# Designing a minibinder against the Rhizobiaceae Transfer Agent

The target is Transfer Agent, from Rhizobiaceae: MANSNRGSVSLKAGDKEYTLSFSVNALCELEDAFGMPIQKIGSIFNDAENITVKDVRKLICAALHDHHPEVEINEAGKIATDAGLPSCMEKIGKAFQLAFPEARGNANPRIARSSAR

The starting minibinder: PSRRERIEAARRAAEAVRRAPPEELERRMEEFLRALGRAPYLAYVLSIGYLLGGRPETPQEHFARIEERLLRRAQ

Co-folded model of the target and the binder:
């Protein structure tokens, strides 16, 4: 059993509770669903006017699939509806941060400390 | 509330996002989006986009740039 719950977050949807996480397989699933590398998917999410509900549903489905492999895309949409999209997206964001604490890659705070002197 | 009043509320919310500590950023962004009549959940989608994009900027700078673009288009 997961001995630390590292990378997983609980989501309540009505009376049910789901476990969200992002493994490497979940990231591969996202790349397959969007047809592009993960960094390009990030660019899509940074453009709020072009993000569709279908895109958001793909995120939700991938996050659910790690612990709930039987969940299909339409069911993921129903789960998101029951949980409420803001709550669902907040939990997905936390699952992502926990699974990949350095999701920004090599973001470098290289000068902040020397400037503080 | 008129269109002008909503845009003014969105400008005030954008200022709050710029000053917000990291743990409040998404909530302030939700308020901004709501003022513009946009879906509040997009605040968290934008946060995920920041994490995926590998940018050197801070989350505050990221959100501020997006707010400026959305305000320009709302006018």
């Amino acid at each position: 059993m997961a001995n630390s719950n590292r990378g997983s977050v609980s989501l309540k949807a009505g009376d049910k509770e789901y476990t969200l996480s992002f493994s490497v397989n979940a990231l591969c699933e996202l790349e397959d669903a969007f047809g592009m590398p993960i960094q390009k998917i990030g660019s899509i999410f940074n453009d709020a006017e072009n993000i569709t509900v279908k895109d958001v549903r793909k995120l939700i489905c991938a996050a659910l699939h790690d612990h709930h492999p039987e969940v299909e895309i339409n069911e993921a949409g129903k789960i998101a509806t029951d949980a409420g999209l803001p709550s669902c997206m907040e939990k997905i964001g936390k699952a992502f941060q926990l699974a990949f604490p350095e999701a920004r890659g090599n973001a470098n705070p290289r000068i902040a400390r020397s400037s503080a002197r | 509330p008129s269109r002008r009043e909503r845009i003014e509320a969105a400008r005030r919310a954008a200022e709050a996002v710029r000053r917000a500590p990291p743990e409040e950023l998404e909530r302030r962004m939700e308020e901004f989006l709501r003022a513009l009549g946009r879906a509040p959940y997009l605040a968290y989608v934008l946060s995920i986009g920041y994490l995926l994009g590998g940018r050197p900027e801070t989350p505050q700078e990221h959100f501020a740039r997006i707010e400026e673009r959305l305000l320009r288009r709302a006018q």

Every structure and binding outcome described here is predicted by computation, and none is measured.

## Helices 3 and 4 and the target's G42 to I51 stretch

Q: What does L42→N, in the binder's helix 3, do to the starting design?

A: Computed binding goes down sharply. Leucine only grazes the target's A48 and I51, yet with asparagine the binder cannot be placed reliably. Such light contacts hardly explain the loss, though polar asparagine may unsettle the helix. The starting design remains the current lead.

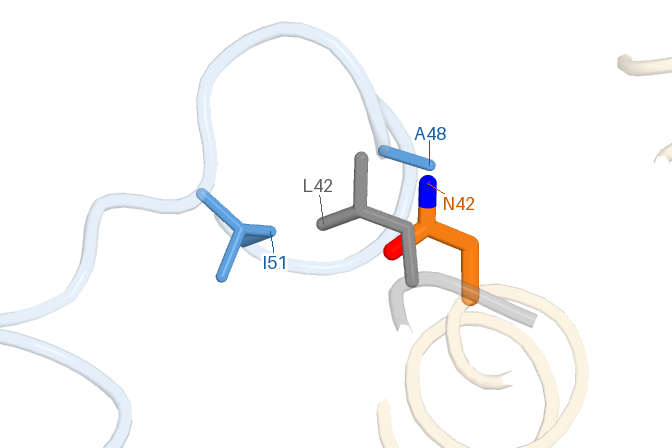
L42→N beside target A48 and I51, with the old side chain gray, the new one orange and target residues blue. The close-ups each come from a single predicted structure, whose polar contacts are dashed; the discussion ignores those that don't recur across predictions.

Q: How does L70→Y, in helix 4, fare?

A: It is predicted to bind worse, so L70 stays. Leucine rests against the target's loop residue E49. The tyrosine variant has no dependable pose, so a poor fit for the larger ring is only a guess.

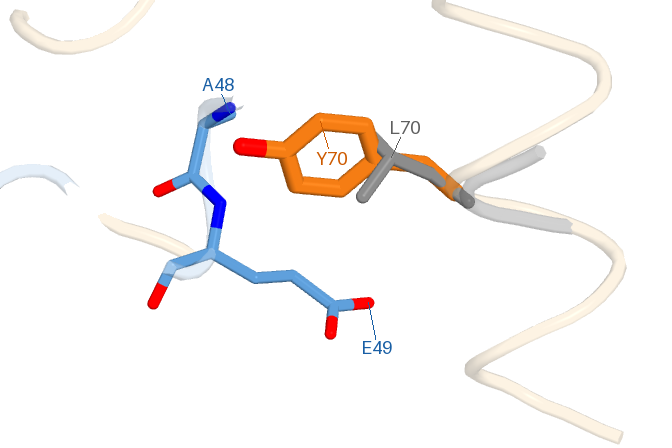
L70→Y near target A48 and E49, with the variant laid onto the earlier design's pose.

Q: What happens when G53→E adds an acidic side chain to helix 3?

A: The variant comes out far ahead in the prediction and becomes the current lead. Glycine makes no consistent contact, whereas glutamate lies against the target's G42 and S43 and hydrogen-bonds to S43 and N46. Target N46 also gains a hydrogen bond from the binder's G49 backbone and packing from I66, while binder L46 leaves target A48. The added polar contacts probably help anchor the helix.

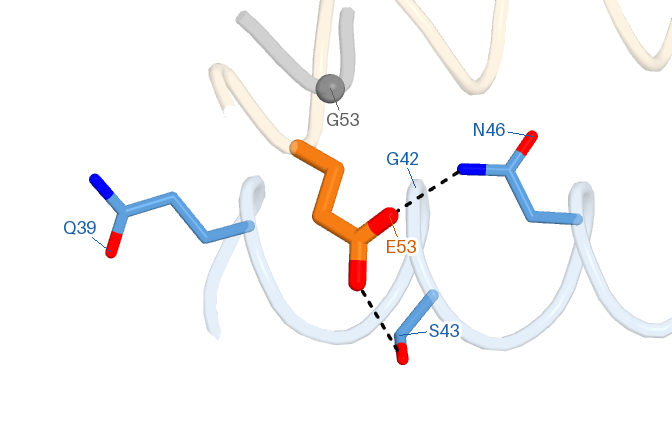
G53→E with target Q39, G42, S43 and N46.

Q: With E53 in place, what follows from R73→G in helix 4?

A: It is predicted to impair binding, and R73 is kept. Arginine packs against the target's E49 and forms a salt bridge with it, while glycine scarcely reaches it. Losing the charge pair is a likely cause, and glycine may also loosen the helix.

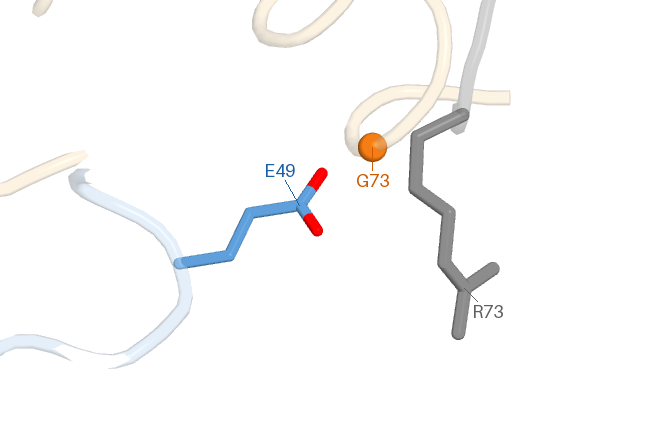
R73→G with target E49.

Q: Does P59→L, also in helix 4, alter the prediction?

A: Computed binding is essentially unchanged, and the current lead keeps proline. Neither residue holds a steady contact with the target here. Binder I66 loses its packing against target N46, at no evident cost.

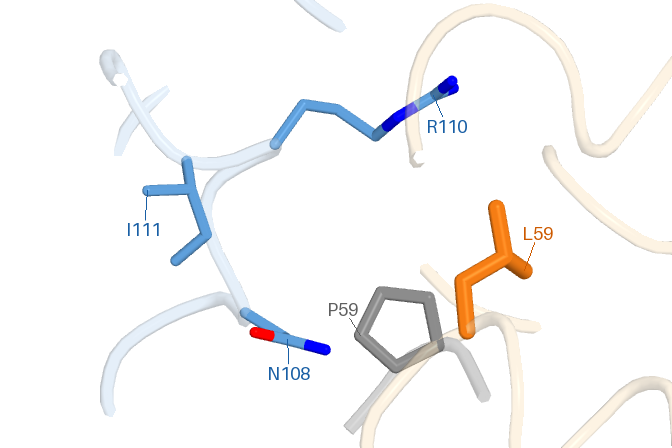
P59→L with target N108, R110 and I111.

Q: What does E53→I, a hydrophobic substitution in helix 3, do?

A: This variant comes out behind in the prediction, so E53 stays. Isoleucine covers the target's G42, S43 and N46, but its side chain cannot make glutamate's hydrogen bonds. A new hydrogen bond from binder S47 to target R104 does not make up the difference. This patch seems to ask for more than packing.

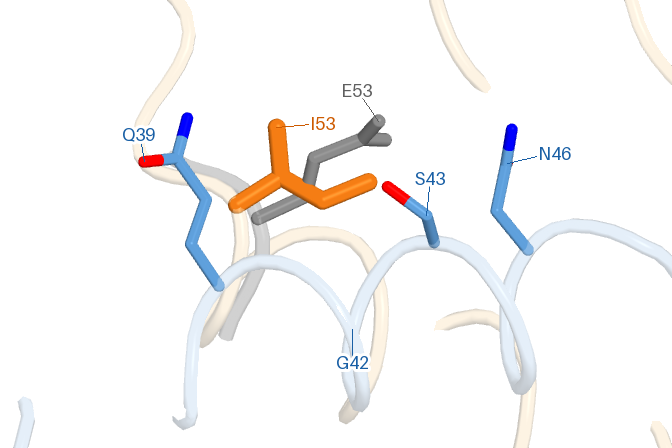
E53→I with target Q39, G42, S43 and N46.

## Helix 3 against the target's helices

Q: How does L51→Y, in helix 3, compare with the current lead?

A: It is predicted to improve binding and is carried forward. At this stage leucine touches the target's F96, while tyrosine spans both F96 and Q97. A ring with a polar tip plausibly suits this pairing of an aromatic residue and an amide. Elsewhere, binder L70 gains contact with target A48, and the binder's Y50 backbone loses its hydrogen bond to target N46.

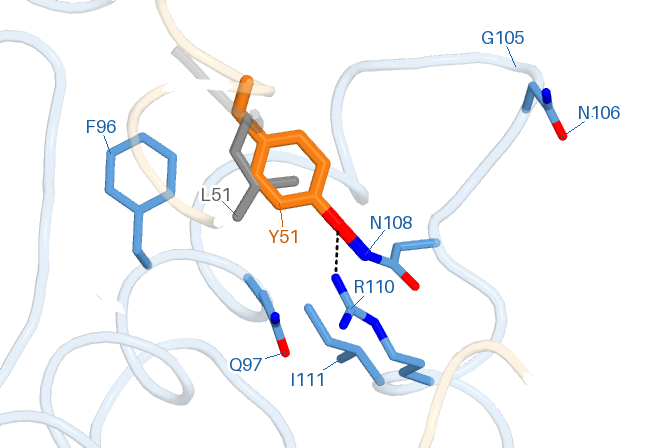
L51→Y with target residues including F96 and Q97.

Q: What comes of V45→L, which lengthens a nonpolar side chain in helix 3?

A: The prediction is about level, and V45 remains. Both residues sit against the target's hydrophobic F45 and I51, so the extra carbon finds no new partner. Binder I48, Y51 and I66 lose contacts with target L59, Q97 and N46, respectively, with little net effect.

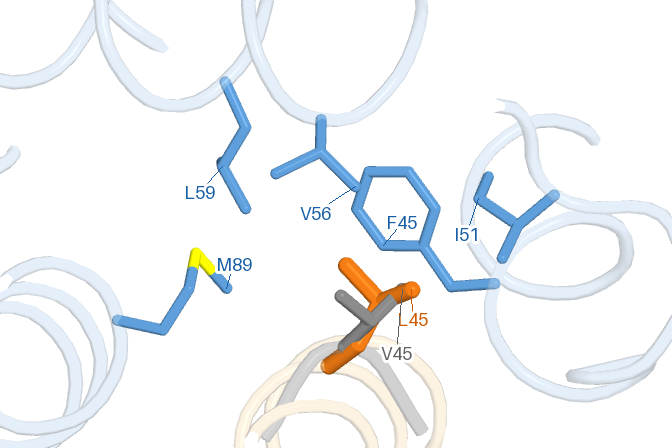
V45→L with target F45, I51, V56, L59 and M89.

Q: And A43→L, in the same helix?

A: It is predicted to destabilize the complex greatly, so A43 stays. Neither residue steadily touches the target, but the binder shifts: its Y51 leaves target Q97, and its Y50 backbone regains the bond to target N46. The added bulk may disturb the binder's own packing and reach the interface indirectly.

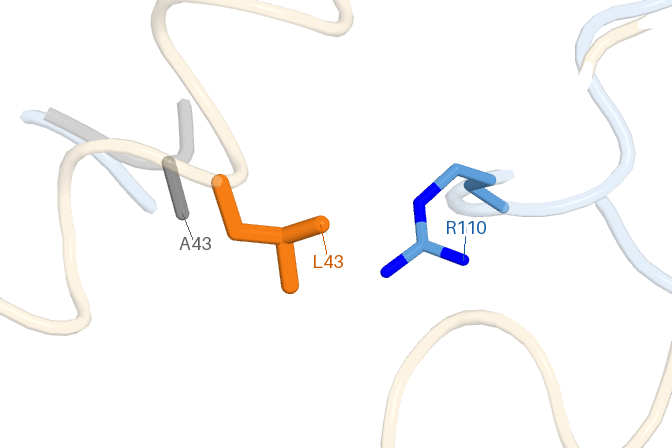
A43→L with target R110.

Q: What is the effect of S47→I, also in helix 3?

A: Computed binding goes down steeply, and serine is retained. Serine only brushes the target's Q97, whereas isoleucine packs against it, and binder L70 loses target A48. These changes do not readily explain so large a drop. A branched, nonpolar side chain may be awkward here, and an added contact need not be a favorable one.

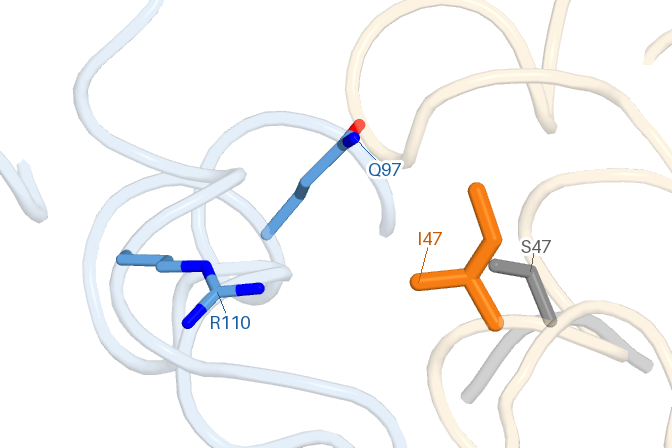
S47→I with target Q97 and R110.

Q: How does E53→N, which places a neutral amide in helix 3, turn out?

A: The variant is predicted to bind much worse and is set aside. Glutamate lies against the target's G42 and S43 and hydrogen-bonds to N46, while the shorter asparagine merely skims them and Q39. The binder's G49 also loses its backbone bond to N46, and its L52 leaves target F45, despite new packing by binder Y41, V45 and L46. Together with glycine and isoleucine, this suggests that the position needs both reach and a hydrogen-bonding tip, and perhaps the charge too.

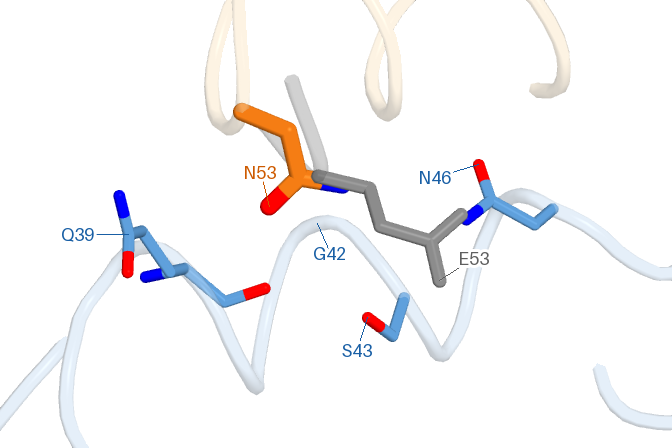
E53→N with target Q39, G42, S43 and N46.

## The target's N46 and the loop beyond it

Q: What does R69→L do in helix 4?

A: It comes out far behind in the prediction, so R69 stays. Arginine donates a hydrogen bond to the backbone of the target's N46. Leucine has no such donor and makes no lasting contact, and binder I66 also slips off N46. Arginine probably helps tether helix 4 here.

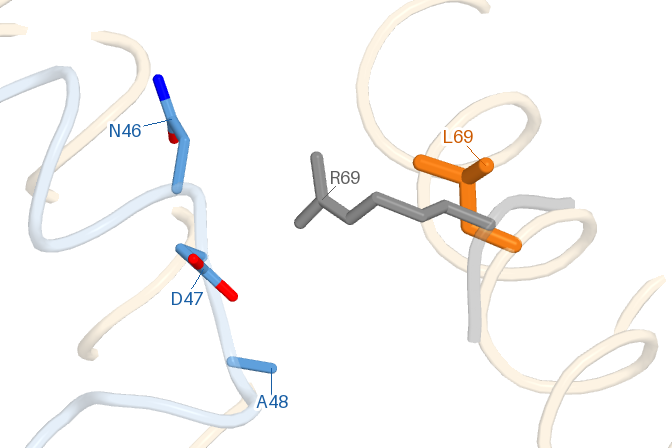
R69→L with target N46, D47 and A48.

Q: What about R38→W, in the binder's loop before helix 3?

A: This is predicted to impair binding severely, and R38 is kept. Arginine is only in glancing contact with the target's E49. Tryptophan packs against it, but the pose moves, and binder I48, I66 and L70 lose target L59, N46 and A48, respectively. Accommodating the ring may displace the binder, and a positive charge probably suits the acidic neighbor better.

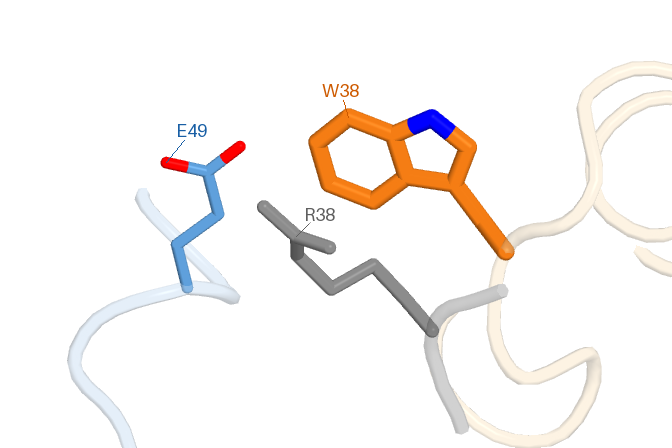
R38→W with target E49.

Q: How does L46→Y, in helix 3, affect the complex?

A: Computed binding goes up, and this variant becomes the current lead. Tyrosine keeps leucine's packing against the target's N46 and adds a hydrogen bond to the backbone of A48. Loops often leave backbone groups free, which may be why a hydroxyl helps here. Binder Y41, L42 and R69 gain contacts with target P86, N50 and D47, respectively, while binder I48, I66 and L70 give up some packing.

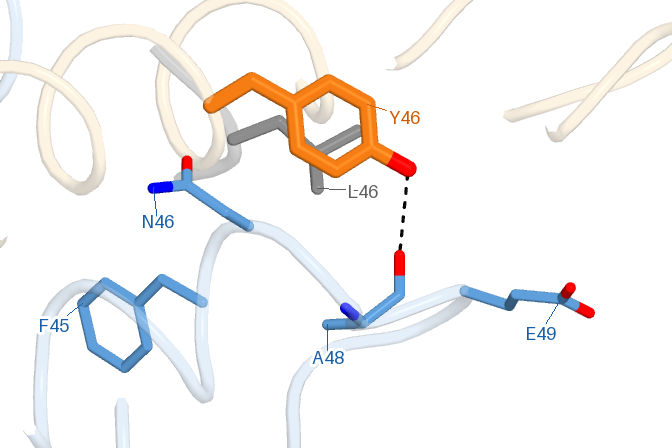
L46→Y with target F45, N46, A48 and E49.

Q: With Y46 and Y51 now in helix 3, what does E53→I do?

A: It is predicted to bind far worse, so E53 remains. Isoleucine again covers the target's G42, S43 and N46 without the hydrogen bond. Binder Y46 also trades its bond to the target's A48 backbone for simple packing, and binder L42 and V45 lose target N50 and I51. The polar contacts of E53 and Y46 may support each other.

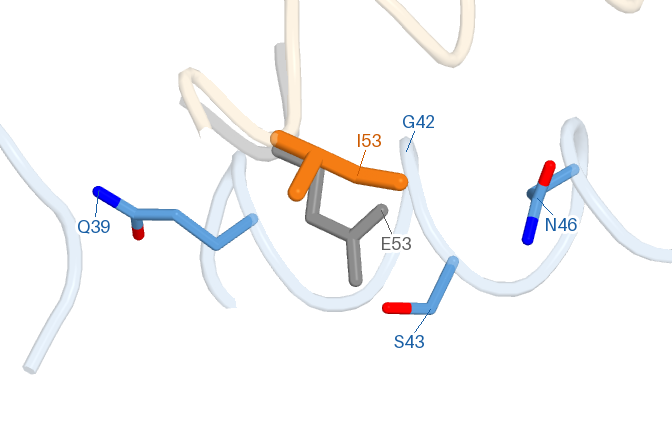
E53→I beside target Q39, G42, S43 and N46.

Q: What results from R73→Y, which puts an aromatic ring in helix 4?

A: The substitution is predicted to destabilize the complex strongly and is not kept. Arginine's salt bridge to the target's E49 disappears, and tyrosine finds no steady partner. The pose shifts, binder R38 loses the salt bridge it now makes with E49, and binder L42 and Y50 leave target N50 and R104. As with glycine here, the missing positive charge is a likely cause.

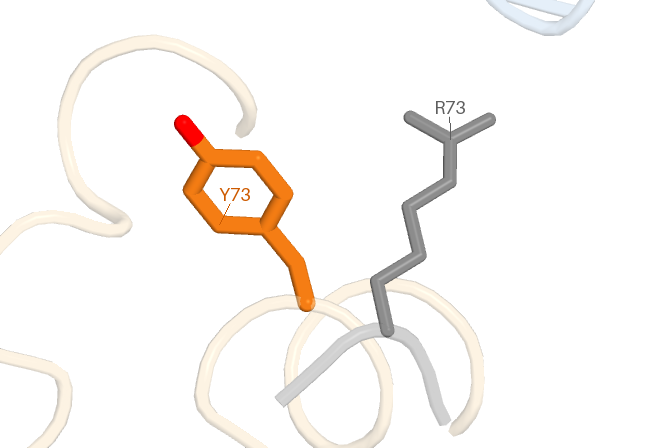
R73→Y with the old binder laid onto the new pose and no target residue close enough to be drawn.

## The whole interface

The best design overall carries L46→Y/L51→Y/G53→E: PSRRERIEAARRAAEAVRRAPPEELERRMEEFLRALGRAPYLAYVYSIGYYLEGRPETPQEHFARIEERLLRRAQ

It comes out far ahead of the starting design in the prediction, and its interface is modelled with confidence.

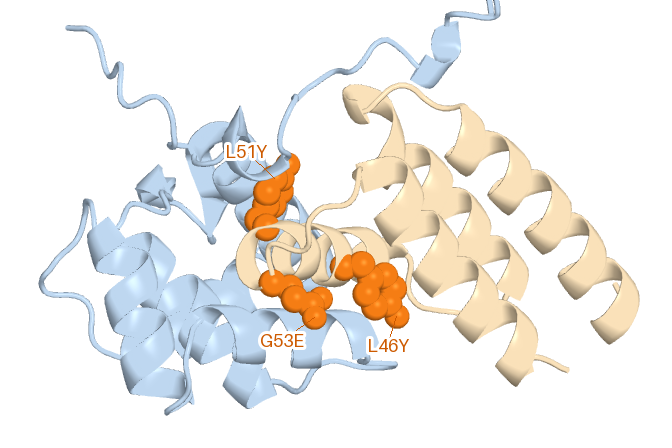
The final complex, with the target pale blue, the binder pale orange and side chains that differ from the start as orange spheres.

The predictions favor a hydrophobic face on helix 3. Binder Y41, Y44, V45, I48 and L52 cover a target surface that includes F45, I51, M89 and F96. Of these, only position 45 is varied, and it accepts valine or leucine about equally.

Around that face, they favor side chains that reach polar partners. Binder position 53 does best with glutamate, which joins H62, R69 and the G49 backbone in hydrogen-bonding to target N46. Tyrosine suits position 46, where it bonds to the target's A48 backbone, and position 51, where it meets target F96 and Q97 and, in the final model, bonds to R104. Arginines at 38 and 73 pair with target E49, and the one at 69 pairs with D47.

The predictions argue against giving up those arginines, shortening E53 or making it nonpolar, putting bulky hydrophobic residues at binder positions 43 and 47, and replacing L42 with asparagine or L70 with tyrosine. At this target, they favor added packing that comes with a polar tip and leaves the binder's pose intact.